The target was a C-type lectin domain-containing protein from Neognathae, possibly a single domain of it.

Target sequence: SNVTLLNPELLGGDPPFCCVPPSPGCPPCSKGWTYFGNSCYFYSKTESSWENAQSFCSLLGSKLLEVDSPEEKGHVRTMLQSSSWLGIKDEEVEGTWKRADGTILSRENSSWHRNEPNGGRQENCAVVREDGEWYDYPCTSKLSWVCEGHP

Starting binder sequence: SLSMRERVRERMSREASRRFVRFFRSFLKEIIEEYEEAEEITEEVEEEYRRKLRLHLKLLEEAKEQFEDKFGKVDDIVKQEIENVRERIAQ

Predicted complex (target, then binder):
């Protein structure tokens, strides 16, 4: 993993000094990333497994997308061009979906499509489709992904 | 101190550059293998291969820019990988 890139504690805790985004001299996100709701989003144009997608995001100091609000859901829905990985899995306990930080996602805070998740232990990874609804897929499927990071 | 933080940052940059290249080489390998394993090299197979290579290069270049924004520079192995992909596309 790229923990050393993502861990400010290893960098001594000194954030980039220059500015408070957005401003003319301090764009809110790196080139190729889209700003929304105090987050930066990268929408991949290629496809890979969940693990590779997660590794890519981690390498760049970010994480796979976690949709935490209706506003974020709406934004992502307008931007998606293909089915994309979410940063949640139920690998340890079937039916118990966890975020990257290990917190358990409640059904109330999810956007599963009707009758989803339904794939059992062979579909342990979450996908958001263009309509904003979630499905479970085999983690080895080749899909696009979205990285979410801070400005 | 600053020098301690700088040594940590440099070690992180080198390690991250190695992971970066390993990751993108595995992506490139998958694209190449898909092409080489095709039953017949039709115009459609060739077009899809070229499309995937161009998208791969775009992703690689975008990721390098993000890396530079975070670390200020990249190890030469990252630049070498970009040129490797460009050369393959030019063929």
């Amino acid at each position: 993993s790229n923990v050393t890139l993502l861990n400010p504690e290893l960098l001594g805790g000194d954030p980039p000094f220059c500015c408070v985004p957005p401003s003319p001299g301090c764009p809110p996100c790196s080139k190729g990333w889209t700003y929304f709701g105090n987050s930066c989003y990268f929408y991949s144009k290629t496809e890979s497994s969940w693990e590779n997608a997660q590794s890519f995001c981690s390498l760049l100091g970010s994480k796979l997308l976690e949709v935490d609000s209706p506003e974020e859901k709406g934004h992502v829905r307008t931007m998606l061009q293909s089915s994309s990985w979410l940063g949640i899995k139920d690998e340890e306990v079937e039916g118990t979906w966890k975020r990257a930080d290990g917190t358990i996602l409640s059904r109330e805070n999810s956007s599963w499509h009707r009758n989803e998740p339904n794939g059992g232990r062979q579909e342990n990874c979450a996908v958001v489709r263009e309509d904003g609804e979630w499905y479970d897929y085999p983690c080895t499927s080749k899909l696009s992904w979205v990285c979410e990071g801070h400005p | 101190s600053l020098s301690m933080r700088e040594r940590v940052r440099e070690r992180m940059s080198r390690e991250a550059s190695r992971r970066f290249v390993r990751f993108f080489r595995s992506f490139l390998k998958e694209i190449i293998e898909e092409y080489e394993e095709a039953e017949e090299i039709t115009e459609e197979v060739e077009e899809e291969y070229r499309r995937k290579l161009r998208l791969h290069l775009k992703l690689l270049e975008e990721a390098k820019e993000q890396f530079e924004d975070k670390f200020g520079k990249v190890d030469d192995i990252v630049k070498q990988e970009i040129e490797n992909v460009r050369e393959r596309i030019a063929q």

All structures and effects on binding described here were computed predictions, not laboratory measurements.

## Candidate 1: V8I

We begin on the binder's first helix, where V8 had no steady contact with the target. With V8I introduced, the predicted verdict was no change. Isoleucine found no lasting partner either, and the starting sequence remained the working design.

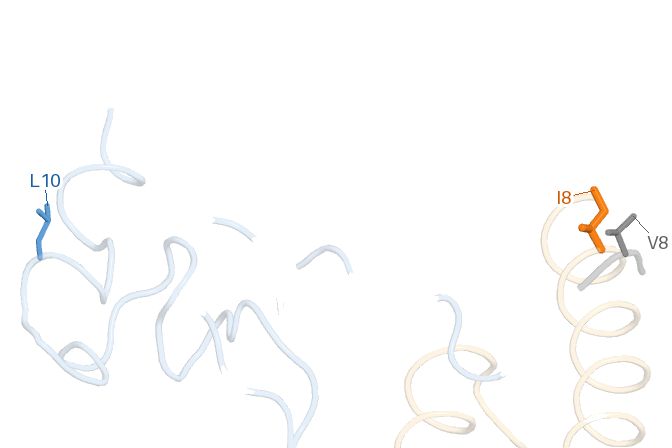
V8I near target L10, with the old side chain in gray, the new one in orange and the target residue in blue. These views use one predicted model apiece and draw its polar contacts as dashes; the description keeps to bonds found in a majority of the models.

## Candidate 2: R9W

Next door, binder R9 also lacked a steady contact. When R9W was applied, modelled binding persisted about unchanged. Even the large tryptophan ring engaged nothing consistently, and it was not kept.

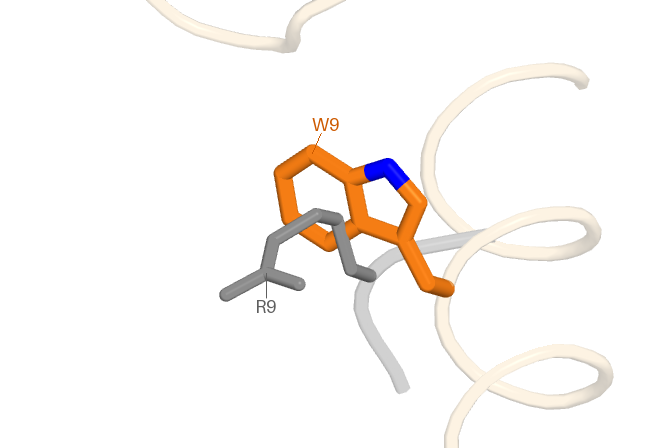
R9W, with the old binder laid onto the new pose and no target residue close enough to draw.

## Candidate 3: R9V

The same unengaged arginine then became a small, branched valine. For R9V, the model expected binding to hold. Valine also stayed clear of steady contact, suggesting that this position lay outside the interface. Arginine remained.

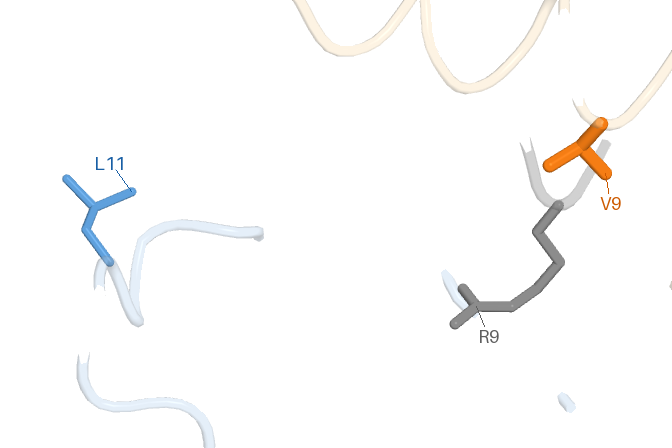
R9V, shown with target L11.

## Candidate 4: E30H

Farther along the first helix, E30 grazed target N52 and K142. E30H likely made a looser binder than the working design, according to the prediction. The variant could not be placed reliably, so its contacts were unknown, but losing a negative charge near a lysine may have mattered. Glutamate stayed.

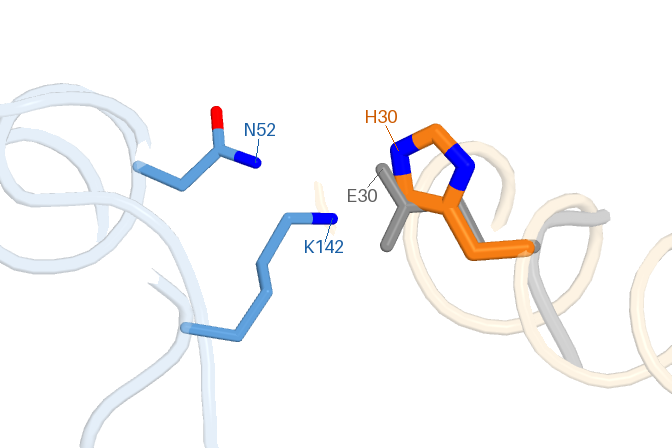
E30H laid onto the earlier design's pose, with target N52 and K142.

## Candidate 5: F27M

One turn back, binder F27 rested against target S48 and W145. Modelled in the complex, the F27M variant seemed a far stronger binder, and it became the working design. Methionine only brushed target T46, S48, N52 and W145, so the contacts alone did not explain the gain. Perhaps a slim, flexible chain fitted where a rigid ring crowded the surface.

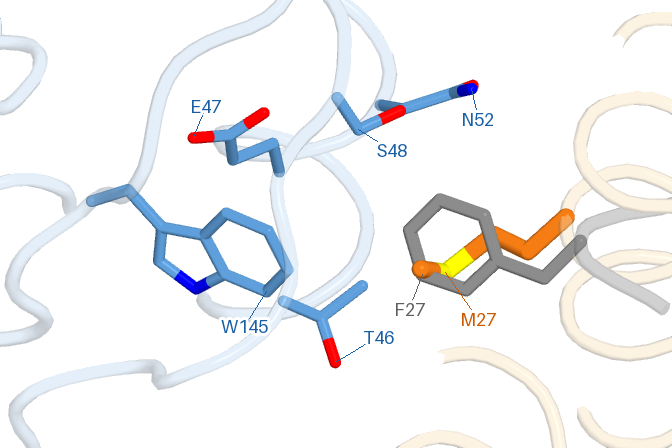
F27M among target T46, E47, S48, N52 and W145.

## Candidate 6: K58E

Now to the second helix, where binder K58 sat close to another positive charge, target K45. With K58E introduced, the predicted verdict was improvement. Glutamate formed a salt bridge with K45, plausibly turning repulsion into attraction, and the mutation was carried forward.

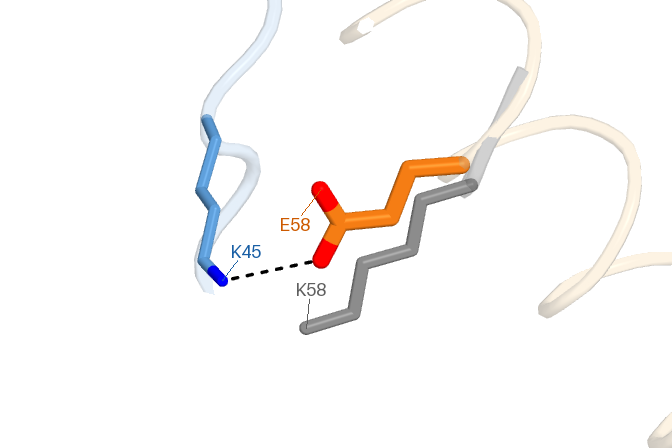
K58E beside target K45.

## Candidate 7: L59R

The neighbouring binder residue, L59, nestled against target F42, T46, F56 and W145. When L59R was applied, predicted binding weakened sharply. No trustworthy pose emerged, though burying a charge in this largely aromatic patch would probably be costly. Leucine was retained.

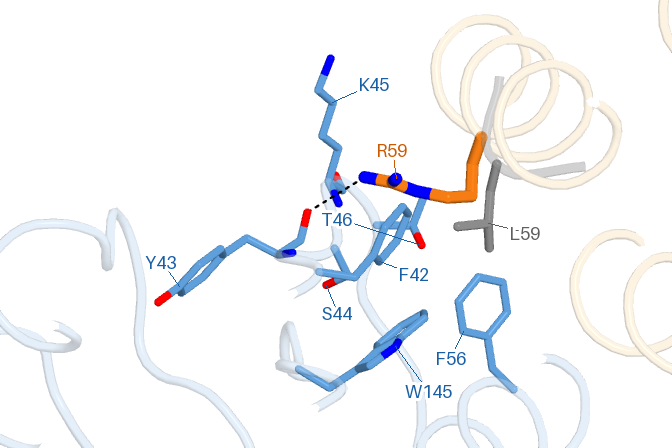
Binder L59R with target F42, Y43, S44, K45, T46, F56 and W145.

## Candidate 8: F20N

The target had its own L59, on a helix, and F20 of the binder's first helix leaned on it. For F20N, the model expected binding to fall steeply. Asparagine still touched that leucine, but a small polar amide presumably covered it much less effectively than a hydrophobic ring. The mutation was dropped.

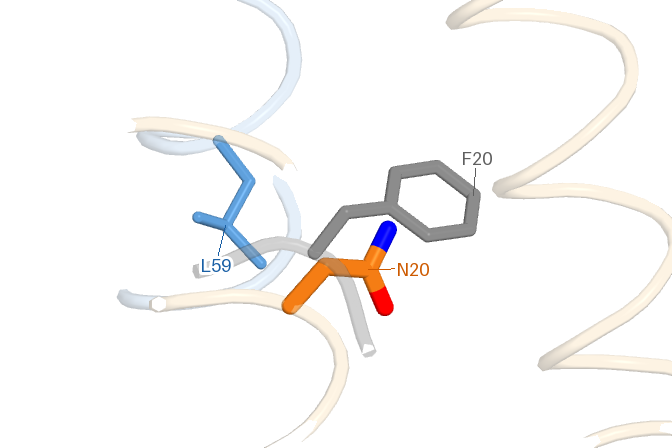
F20N beside target L59.

## Candidate 9: L55Y

On the second helix, binder L55 lay against target K45. L55Y likely made a much looser binder than the working design, by the model's estimate. Tyrosine still met K45, but the binder's pose shifted, suggesting that the larger ring did not fit the earlier arrangement. Leucine stayed.

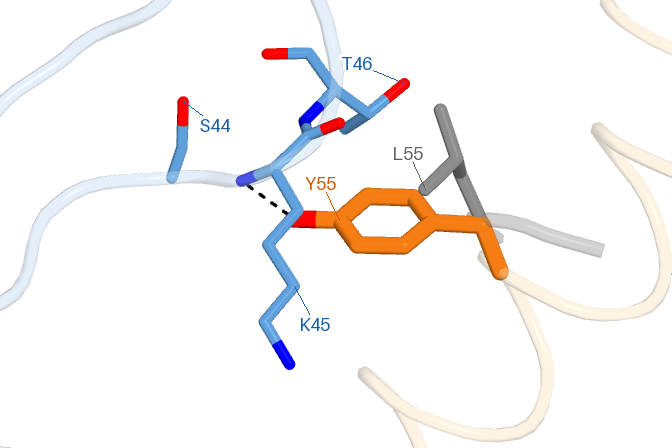
L55Y with target S44, K45 and T46.

## Candidate 10: M27W

We return to binder M27, in light contact with target T46, S48, N52 and W145. The modelled M27W variant appeared to be a weaker binder and was set aside. Tryptophan pressed against T46, S48 and W145, while binder F20 lost its contact with target L59. As with phenylalanine here, a bulky ring may have kept the helix from settling.

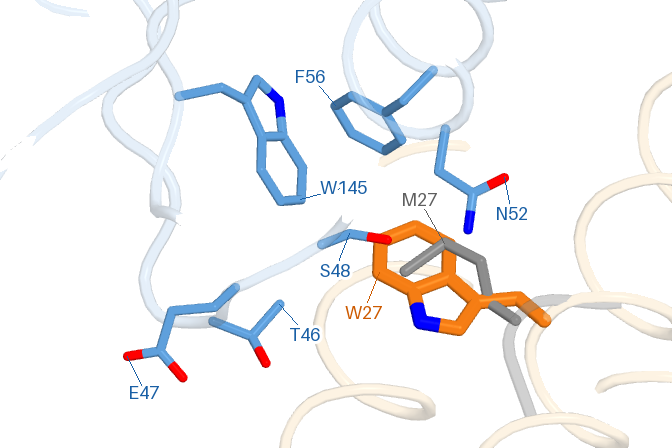
M27W among target T46, E47, S48, N52, F56 and W145.

## Candidate 11: F23I

On that same helix, F23 covered target N52, S55 and F56. With F23I introduced, the computed verdict was improvement, and this became the working design.

Isoleucine sat against target S55 and L59. Binder S26 gained a hydrogen bond to target N52, and M27 settled onto target N52 and F56. The smaller side chain may have let the first helix seat better, outweighing two losses on the second: the salt bridge from E58 to target K45, and the contact of A63 with target F56.

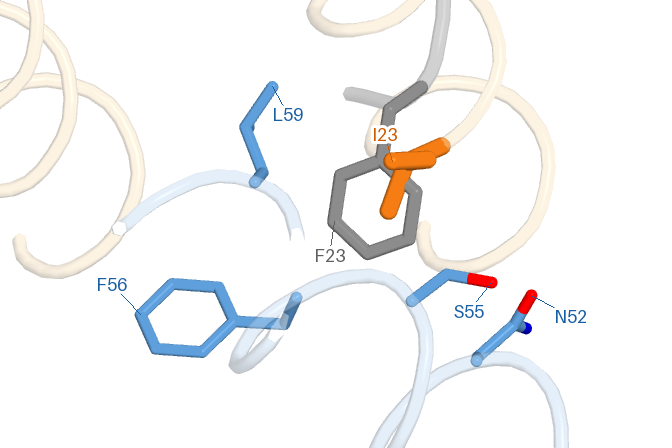
F23I with target N52, S55, F56 and L59.

## Candidate 12: L59Y

Binder L59 now contacted target F42, F56 and W145. When L59Y was applied, modelled binding weakened, so leucine stayed.

Tyrosine met target F42, T46 and F56 and hydrogen-bonded to the backbone of K45, but the W145 contact disappeared. Binder Q66 lost its hydrogen bond and packing with target W33, and binder E48 approached the like-charged target E47. Binder F24 gained target L59, while E30 traded packing on target S48 for N52. Accommodating the ring apparently cost more than the new contacts repaid.

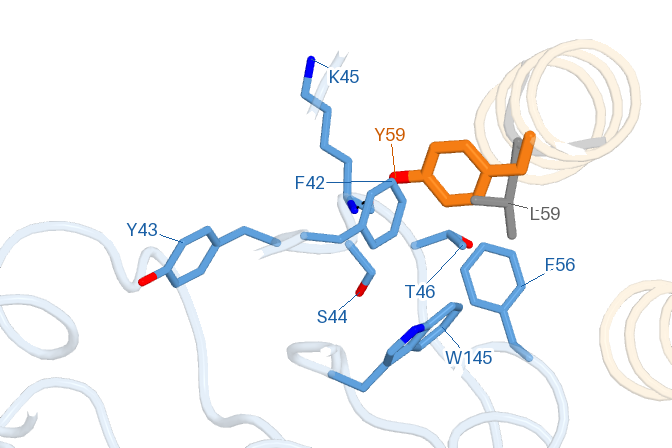
Binder L59Y with target F42, Y43, S44, K45, T46, F56 and W145.

## Candidate 13: F24T

Back on the first helix, F24 rested on target F56. For F24T, the model expected binding to hold. Threonine made no steady contact, but binder I23 and A63 picked up target F56, and M27 reached target S48, possibly compensating. The working design kept F24.

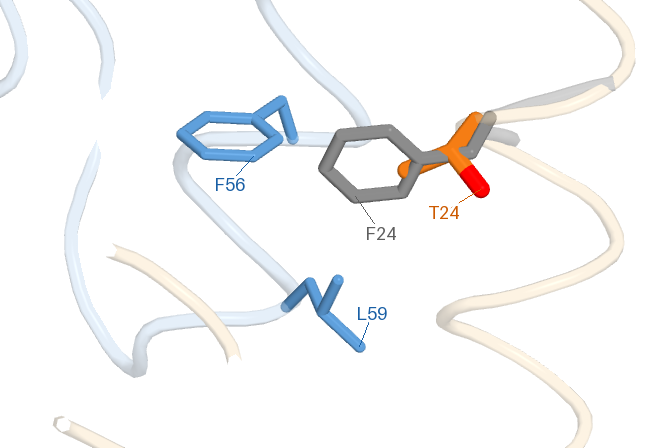
F24T with target F56 and L59.

## Candidate 14: H56L

Binder H56, on the second helix, skimmed target T46. H56L was predicted to make the binder neither tighter nor looser, and was not adopted. Leucine remained just as peripheral. Binder L55 gained a backbone hydrogen bond to target T46, I23 gained target F56, and M27 exchanged target F56 for S48, apparently with little net effect.

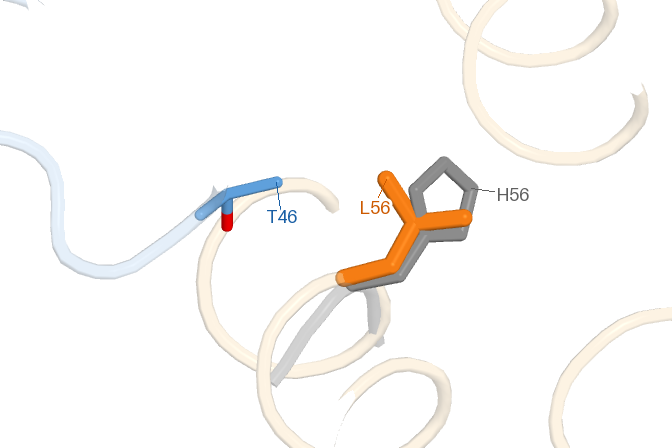
H56L beside target T46.

## Candidate 15: F67L

Later in the second helix, F67 touched target L59. In the modelled complex, the F67L variant seemed no different as a binder. Leucine preserved the contact, suggesting that a ring was unnecessary, while binder I23 gained target F56 and M27 gained target S48. F67 stayed.

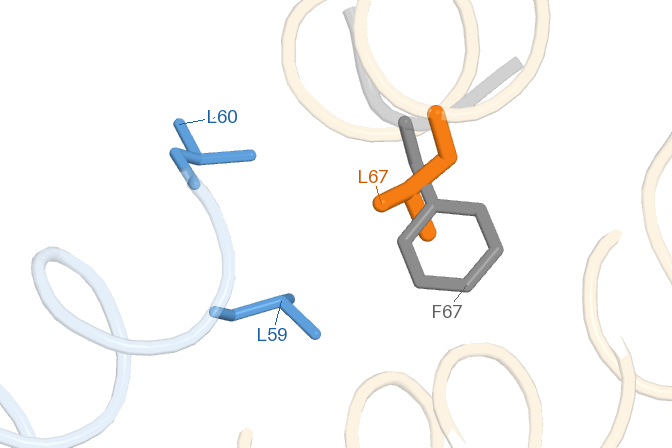
F67L with target L59 and L60.

## Candidate 16: S26Y

On the first helix, S26 hydrogen-bonded to target N52. With S26Y introduced, the predicted verdict was no change. Tyrosine merely grazed N52, so that hydrogen bond was probably dispensable. Serine was retained.

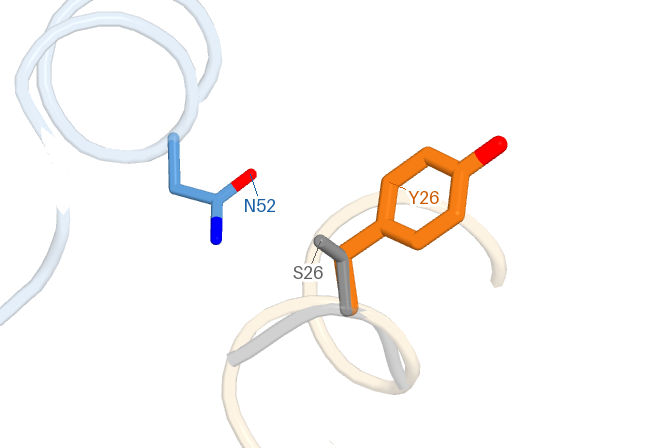
S26Y beside target N52.

## Candidate 17: R19I

Binder R19, also on the first helix, lay against target L59. When R19I was applied, computed binding persisted about unchanged. Isoleucine scarcely reached that leucine, implying that the arginine's contact contributed little. The mutation was not kept.

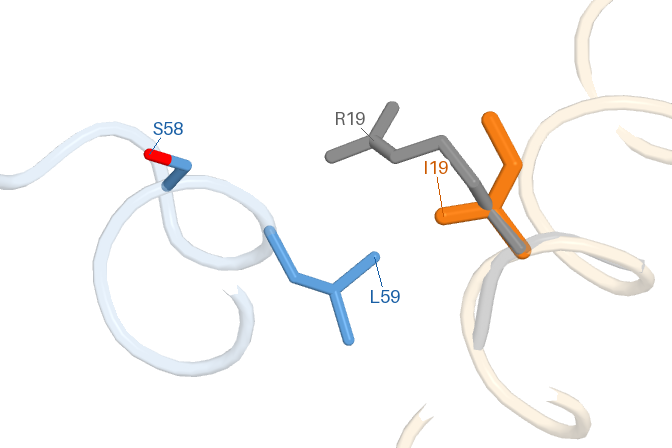
R19I with target S58 and L59.

## What the predictions favored

The best design was candidate 11, which carried F27M, K58E and F23I. It was predicted to bind far better than the start, with a confidently modelled interface.

Final binder sequence: SLSMRERVRERMSREASRRFVRIFRSMLKEIIEEYEEAEEITEEVEEEYRRKLRLHLELLEEAKEQFEDKFGKVDDIVKQEIENVRERIAQ

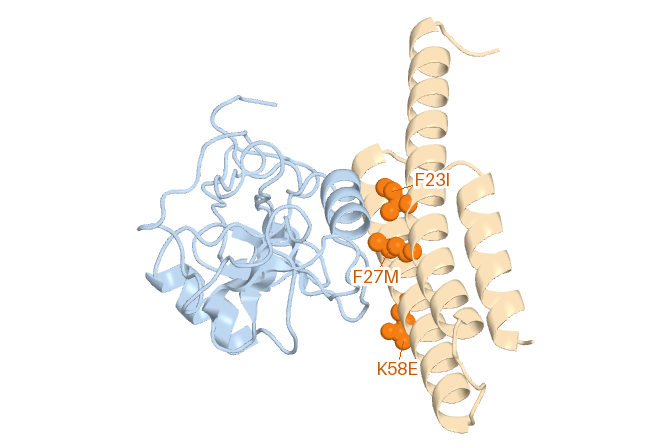
The final complex, with the target in pale blue, the binder in pale orange and the side chains that differ from the start as orange spheres.

So what did this target want? The predictions favored hydrophobic side chains of suitable size on both binder helices. On the first, that meant phenylalanine at 20 against target L59, isoleucine at 23 against target S55 and L59, and flexible methionine at 27 against target N52, F56 and W145. On the second, it meant leucine at 55 beside target K45, and leucine at 59 on the aromatic patch of target F42, F56 and W145.

Around that core, they favored glutamate at binder position 30, which in the final model hydrogen-bonded to target S48, S49 and N52. They also preferred glutamate to lysine at 58, although its salt bridge did not persist. Binder Q66 hydrogen-bonded to target W33 but was never varied, and binder positions 8, 9, 19, 24, 26, 56 and 67 tolerated the mutations tried.

The binder changes to avoid, by these predictions, were aromatic rings at 23 and 27, tyrosine at 55, arginine or tyrosine at 59, a small polar residue such as asparagine at 20, histidine at 30, and a positive charge facing target K45.